# Designing a minibinder for 5-formyltetrahydrofolate cyclo-ligase

The target is 5-formyltetrahydrofolate cyclo-ligase, a folate-metabolism enzyme from Staphylococcaceae.

Target sequence: MSKKELRQNMISILKNMDTDDKNAAADNITVHAKEYIASRGFKSVGIVLPMKIEYDTWKLIDELLAMDVEVYSPQCHYDDKSMTFHRLTSRDEVTTDEKNIPIPDTAAPVNNDVDLLIVPGLIFSPDGYRIGYGGGFYDRFLTNFGGSTASLIFSEQIGETIVMEHDLPVDALITDKEIFNVKEVRENEK

Its site combines a helix bearing K4, Q8, I11 and K15, the segments around I53 and K99, and a glycine-rich loop beside Y133. The binder has three helices and 66 residues.

Starting binder, the first lead: MTAFDAFLELYDRIVDKGLTNESIDDIRDDLQSILESNGVSFDIDDDEDKEEFDDYVNILVRAIIF

Co-folded model of the target and the binder:
Amino acid sequence: MSKKELRQNMISILKNMDTDDKNAAADNITVHAKEYIASRGFKSVGIVLPMKIEYDTWKLIDELLAMDVEVYSPQCHYDDKSMTFHRLTSRDEVTTDEKNIPIPDTAAPVNNDVDLLIVPGLIFSPDGYRIGYGGGFYDRFLTNFGGSTASLIFSEQIGETIVMEHDLPVDALITDKEIFNVKEVRENEK
Amino acid sequence: MTAFDAFLELYDRIVDKGLTNESIDDIRDDLQSILESNGVSFDIDDDEDKEEFDDYVNILVRAIIF
């Protein structure tokens, strides 16, 4: 299947998930993400503000703020496809950008070098490669990012991907079922 | 054609062409135009239809970014 067909199929799956099942899965994702972050001692987390069809990242953001973990959320710069991660301390500190995307207060402190970056995507291979929505902002950001990476996904989002030579995978997949430390899997398969 | 099919048509166009300069209003207009030209019934004053329309617009905007 093409990337186009894979994306279309996954968008359909996510749109058609039962709301109660999706909420229960999201609670499990939140539990697993907290365990992962605490066990690794991460003190700063970069995380996107949520879209309805994906995992609701507000669930995790609220927990991180209660744990005194610093939270940073991205502002996208559409002219050069770069991102700036700004400090977020409450849900009330959200505004919108020129495309009406929720973003943090842009006067808040910046940190693009967070300990853990939560990377969004539609489809993830079992070894951590992803198919995103198509815009490529995270692909560009990851080329110069040196911290740890993970994705918060429903187990339904694990599937076939198309891996290109310069694609950058994530270190972990945190799902409603379990945590996959996929960087270790890739390193053992060399 | 369903509303989901109209959304997929516009989604593919955005991904294929990289329409990074489109505003959210441009995206809303394009989606509404495709719905109308294919006879898909969508009442923007109906809360459920508006929520579904807004969900599609958000996914389309994400396609420009992510």
């Amino acid at each position: 299947m093409s990337k186009k067909e894979l994306r279309q199929n996954m968008i359909s799956i996510l749109k058609n998930m039962d709301t109660d099942d999706k909420n229960a899965a999201a609670d499990n994702i939140t539990v697993h993400a907290k365990e992962y972050i605490a066990s690794r001692g991460f003190k700063s987390v970069g995380i996107v503000l949520p879209m309805k069809i994906e995992y609701d990242t507000w669930k995790l953001i609220d927990e991180l703020l209660a744990m005194d973990v610093e939270v940073y959320s991205p502002q996208c710069h559409y002219d050069d496809k770069s991102m700036t991660f700004h400090r977020l301390t409450s849900r009330d500190e959200v505004t919108t950008d020129e495309k009406n995307i929720p973003i943090p207060d842009t006067a808040a402190p910046v940190n693009n070098d967070v300990d853990l970056l939560i990377v969004p995507g539609l489809i993830f291979s079992p070894d951590g490669y992803r198919i995103g929505y198509g815009g490529g902002f995270y692909d560009r950001f990851l080329t110069n990012f040196g911290g740890s990476t993970a994705s918060l996904i429903f187990s339904e989002q694990i599937g076939e991907t198309i891996v290109m030579e310069h694609d950058l995978p994530v270190d972990a997949l945190i799902t409603d079922k379990e945590i996959f430390n996929v960087k270790e899997v890739r390193e053992n398969e060399k | 054609m369903t509303a989901f099919d109209a959304f997929l048509e516009l989604y593919d166009r955005i991904v294929d062409k990289g329409l990074t300069n489109e505003s959210i209003d441009d995206i809303r207009d394009d989606l509404q135009s495709i719905l109308e030209s294919n006879g898909v019934s969508f009442d923007i004053d109906d809360d459920e239809d508006k929520e579904e329309f807004d969900d599609y617009v958000n996914i389309l905007v994400r396609a420009i970014i992510f």

All structures and binding effects here come from computational prediction, not laboratory measurement.

## Design 1

What do R28→A/N58→V do to the starting binder?

Prediction: The modelled interface is essentially unchanged. Binder position 28 makes no lasting target contact either way. In helix 3, N58 only grazes target M51, while valine rests against M51 and E54. Neither substitution is kept.

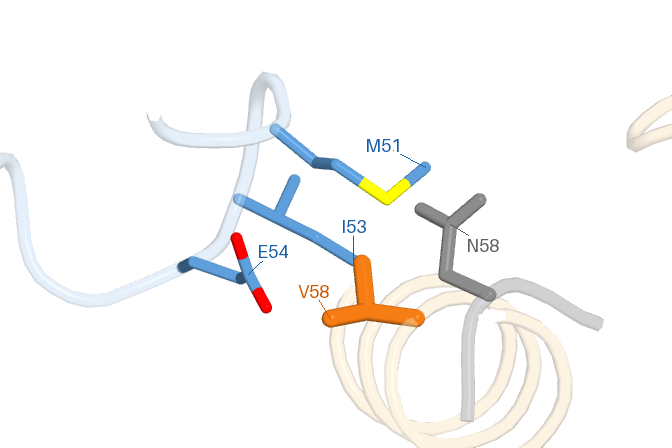
Binder N58→V near target M51, I53 and E54, with the old side chain gray, the new one orange and target residues blue. Dashes in these pictures mark polar contacts in a single prediction; the discussion ignores those that don't recur across predictions.

## Design 2

How does D12→S/D55→W compare with the start?

Prediction: It outperforms by a wide margin in silico and becomes the current lead. In helix 3, D55 forms salt bridges to target K15 and K52; tryptophan instead lies against I11, L14, K15 and I53. In helix 1, serine gives up D12's salt bridge to target K4 but still hydrogen-bonds to Q8. Covering nonpolar surface plausibly outweighs the lost charge pairs, though neither substitution is tested alone.

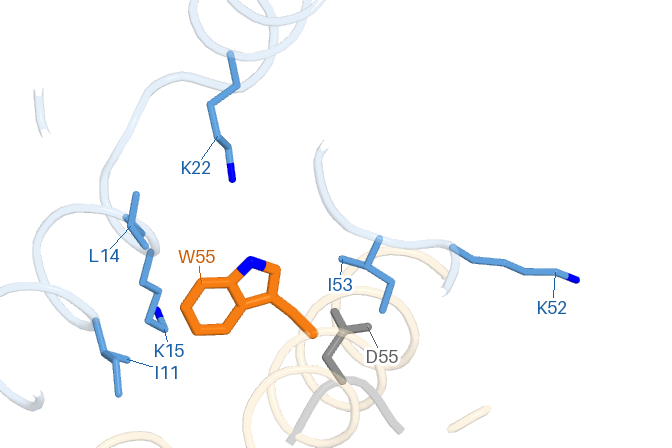
Binder D55→W beside target I11, L14, K15 and I53.

## Design 3

What follows from R62→K in helix 3?

Prediction: The modelled interface improves, and K62 joins the current lead. Both side chains pair with target E54 and lean on Y133. Binder I65 and F66 regain backbone hydrogen bonds to target F137 and Y133, respectively, so the slimmer lysine may let the binder's tail settle better.

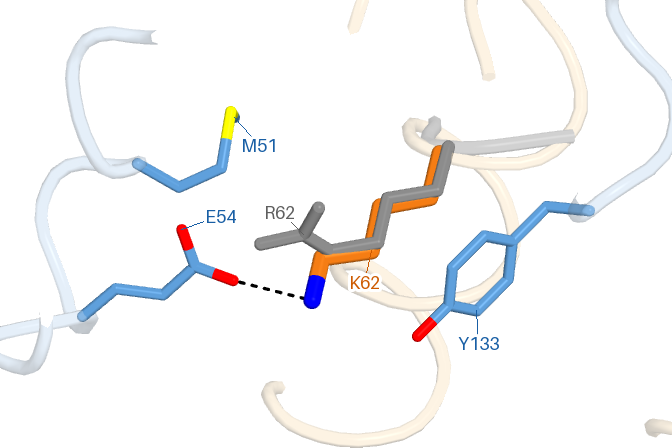
Binder R62→K with target M51, E54 and Y133.

## Design 4

Does D16→E in helix 1 matter?

Prediction: It performs on a par with the current lead and is not kept. Aspartate has no stable target contact here, and the longer glutamate merely brushes target K4.

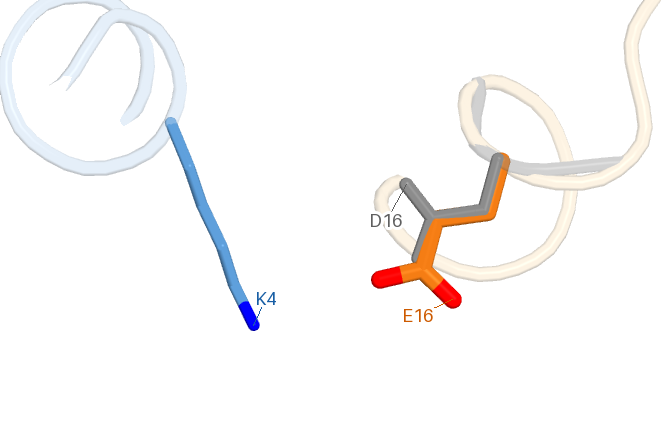
Binder D16→E near target K4.

## Design 5

What is the effect of L8→E/E52→K?

Prediction: The modelled interface deteriorates sharply, so both are dropped. In helix 1, glutamate preserves L8's contact with target Q8 and adds a hydrogen bond, but binder F4 loses touch with target I11 and S12. In helix 3, E52 lies against target K15, whereas lysine makes no lasting contact. Charge repulsion there, a less hydrophobic position 8, or both could be responsible.

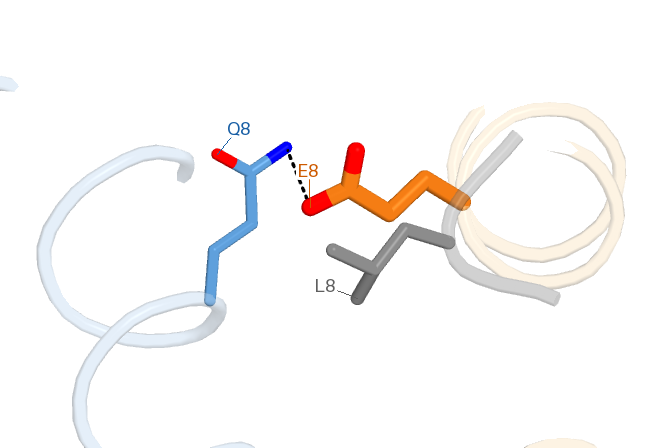
Binder L8→E beside target Q8.

## Design 6

How does the binder fare with W55→F/N58→S?

Prediction: It holds level in silico, and the current lead stays. Phenylalanine covers target I11, L14 and K15 as tryptophan does, suggesting that a smaller aromatic ring suffices. Serine retains N58's contact with target I53 but loses the packing and hydrogen bond with E54.

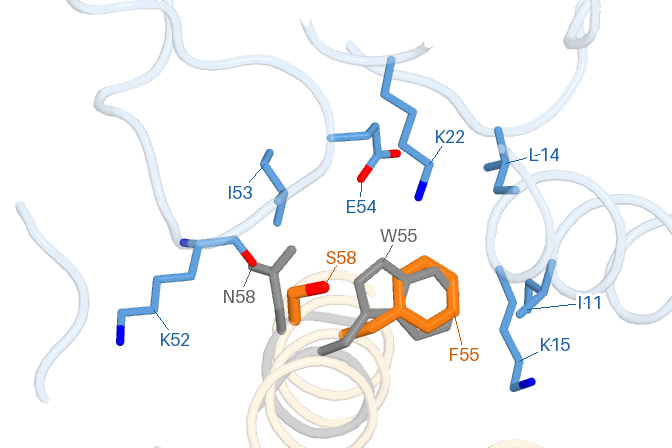
Binder W55→F/N58→S with target I11, L14, K15, I53 and E54.

## Design 7

What happens with F4→W/A63→I?

Prediction: The pair is expected to hurt binding and is discarded. In helix 1, tryptophan touches the same target residues as F4: I11, S12 and K15. In helix 3, A63's backbone hydrogen bond to target G135 disappears, and binder I65 detaches from target F137. Branched isoleucine may be too bulky beside the glycine-rich loop, although the tryptophan could also contribute.

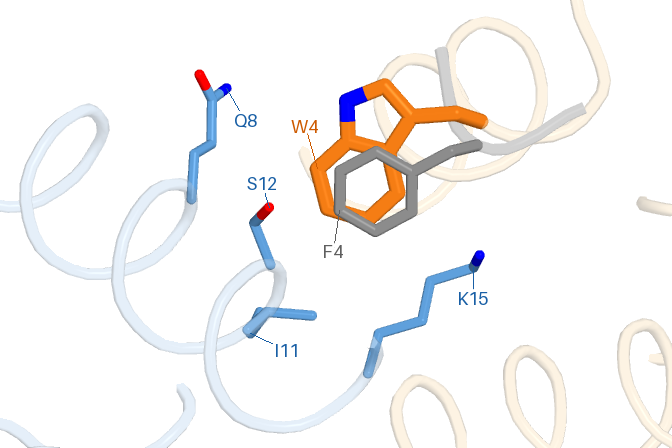
Binder F4→W near target Q8, I11, S12 and K15.

## Design 8

What does Y11→M change in helix 1?

Prediction: It underperforms in silico, so Y11 stays. Tyrosine packs against target R7 and I11 and hydrogen-bonds to the backbone of Y133. Methionine keeps only the I11 contact, and the missing ring and hydroxyl probably explain the decline.

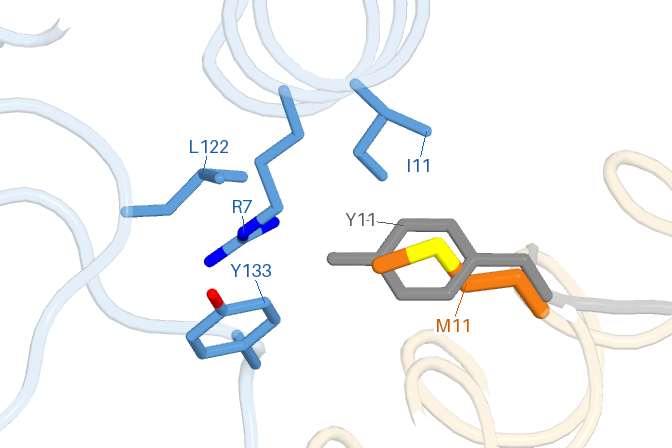
Binder Y11→M with target R7, I11, L122 and Y133.

## Design 9

Where do E22→L/N58→V leave the binder?

Prediction: Together they are expected to help binding, and this becomes the current lead. Valine trades N58's hydrogen bond to target E54 for contact with M51, still touching I53 and E54. Loop position 22 keeps its backbone bond to target K99. Binder N21 replaces T20 as another K99 partner, and binder D16 gains a salt bridge to target K4. Valine brought no gain in design 1, but its companion and background differed, so the credit cannot be divided.

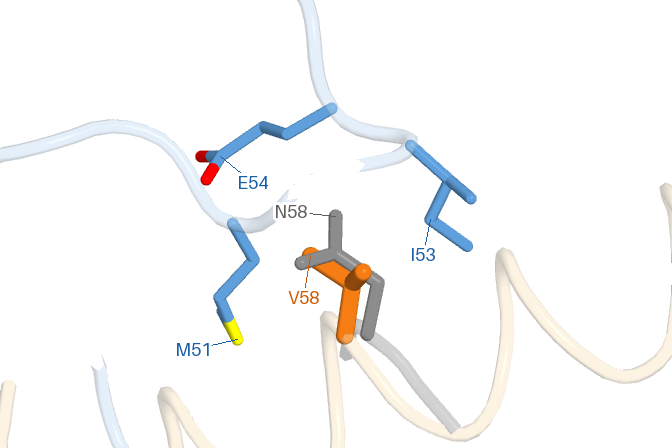
Binder N58→V against target M51, I53 and E54.

## Design 10

Do D16→E/I65→L shift the outcome?

Prediction: The modelled interface is about as good as before, and neither is adopted. Either acid at 16 pairs with target K4. At the end of helix 3, leucine loses I65's contact with target C76 but retains Y78, I101 and F137.

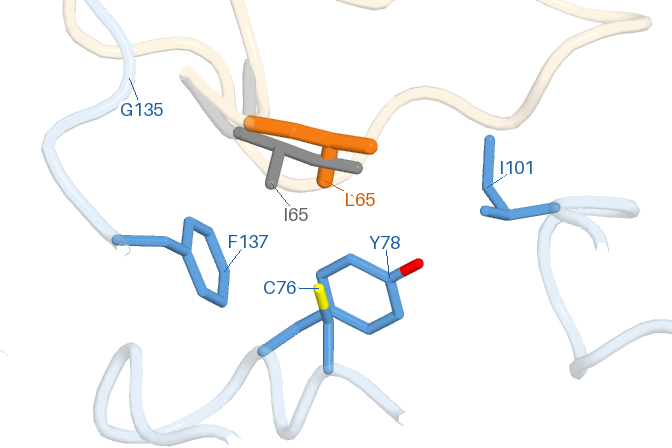
Binder I65→L among target C76, Y78, I101 and F137.

## Design 11

What about I59→M/I65→L, both in helix 3?

Prediction: This design roughly matches the current lead in silico, without replacing it. Flexible methionine spans target I11 and Y133 just as I59 does. Leucine stops packing against target F137 but keeps the backbone hydrogen bond to it.

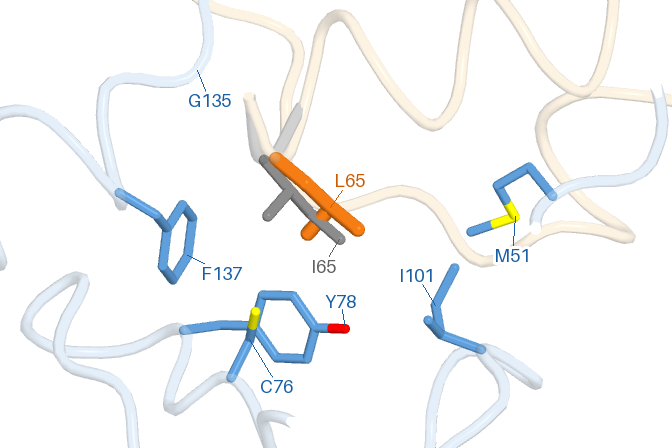
Binder I65→L near target M51, C76, Y78, I101 and F137.

## Design 12

How do L8→Q/I59→L perform?

Prediction: The modelled interface deteriorates, and both are set aside. Glutamine still touches target Q8, while leucine at 59 keeps Y133 but loses I11. That gap may matter, though this design also shares a polar position 8 with design 5.

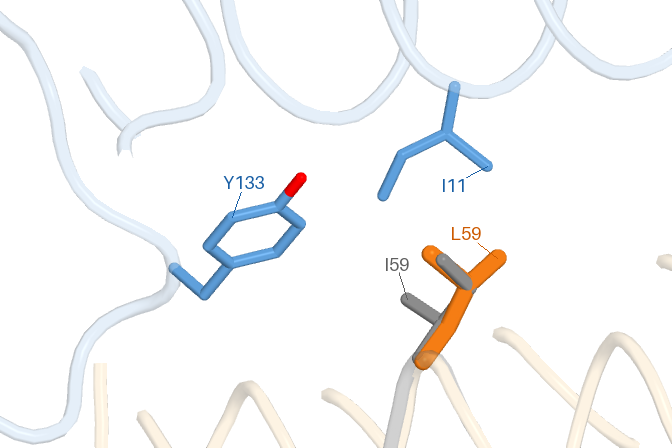
Binder I59→L with target I11 and Y133.

## Design 13

What does I65→L do alone?

Prediction: It is expected to make little difference, and I65 remains. Leucine contacts the same target residues, C76, Y78, I101 and F137, so this pocket appears to accept either isomer.

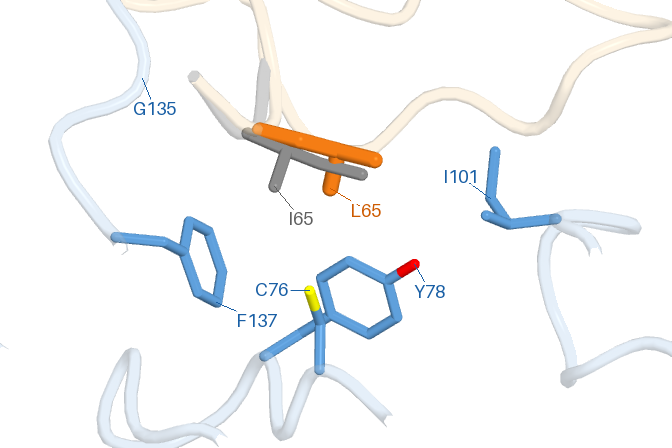
Binder I65→L beside target C76, Y78, I101 and F137.

## Design 14

What comes of I24→R/I65→L?

Prediction: The result is a near tie in silico, leaving the current lead in place. In helix 2, arginine keeps I24's backbone bond to target K99 and adds a hydrogen bond to the backbone of N100. Both substituted positions lose contact with target I101, so gains and losses may offset each other.

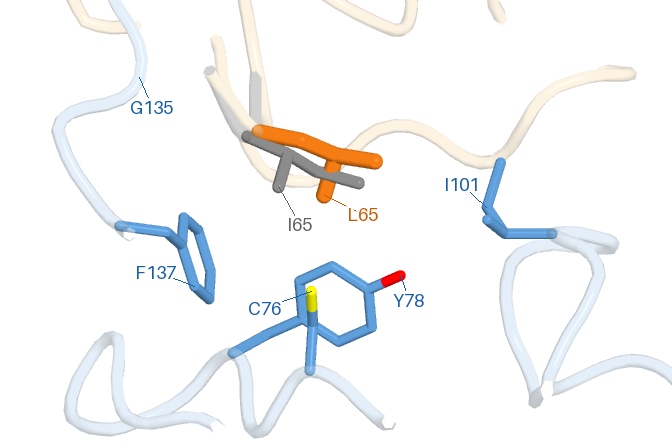
Binder I65→L with target C76, Y78, I101 and F137.

## Design 15

Does D29→S in helix 2 have an effect?

Prediction: The modelled interface stays much the same, and D29 is retained. Neither side chain engages the target consistently.

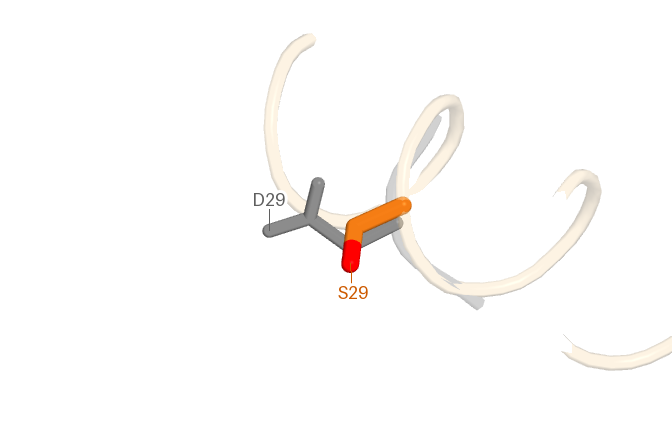
Binder D29→S, with no target residue close enough to draw.

## Design 16

How does I59→W compare with the current lead?

Prediction: It underperforms in silico and is not kept. Tryptophan adds target L14, I53, E54 and L122 to isoleucine's I11 and Y133. However, binder Y11, D16 and N21 lose their respective contacts with target R7, K4 and K99, suggesting that the large ring nudges the binder out of position.

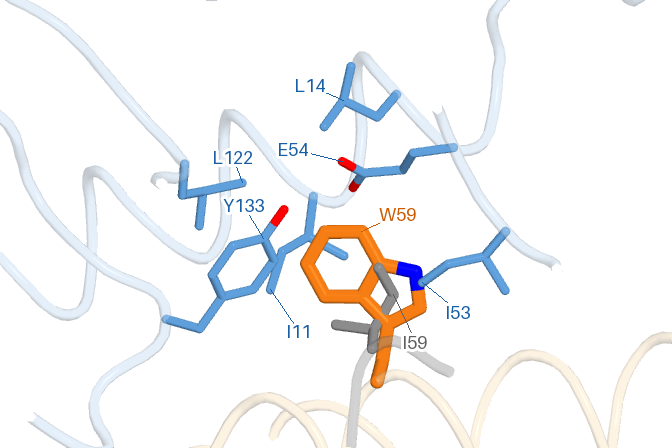
Binder I59→W among target I11, L14, I53, E54, L122 and Y133.

## What this target wants

The best binder is design 9, carrying D12→S/E22→L/D55→W/N58→V/R62→K. It far outperforms the start in silico, with a confidently predicted interface.

Final binder: MTAFDAFLELYSRIVDKGLTNLSIDDIRDDLQSILESNGVSFDIDDDEDKEEFDWYVVILVKAIIF

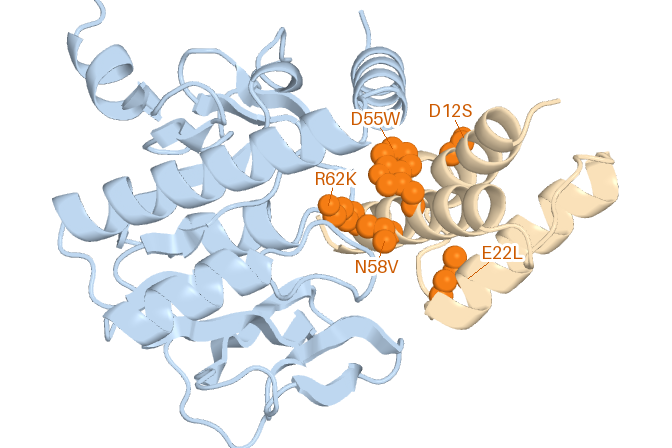
The final complex, with the target pale blue, the binder pale orange and side chains that differ from the start as orange spheres.

The predictions favor nonpolar coverage of the target's I11–K15 stretch: an aromatic residue at binder position 55, tyrosine at 11, and isoleucine or methionine at 59. Lysine is preferred to arginine at 62, opposite target E54, and the best design has valine alongside at 58.

The binder's tail pairs small A63 with the glycine-rich loop and accepts isoleucine or leucine at 65. Its F66, never varied, nestles against target V48, P120, Y133 and Y138. Binder residues 21–25 hold target K99–I101, partly through backbone bonds.

The models argue against methionine at binder position 11 and tryptophan at 59. Less certainly, because these changes come in pairs, they disfavor polar residues at 8, lysine at 52, leucine at 59 and added bulk at 4 or 63.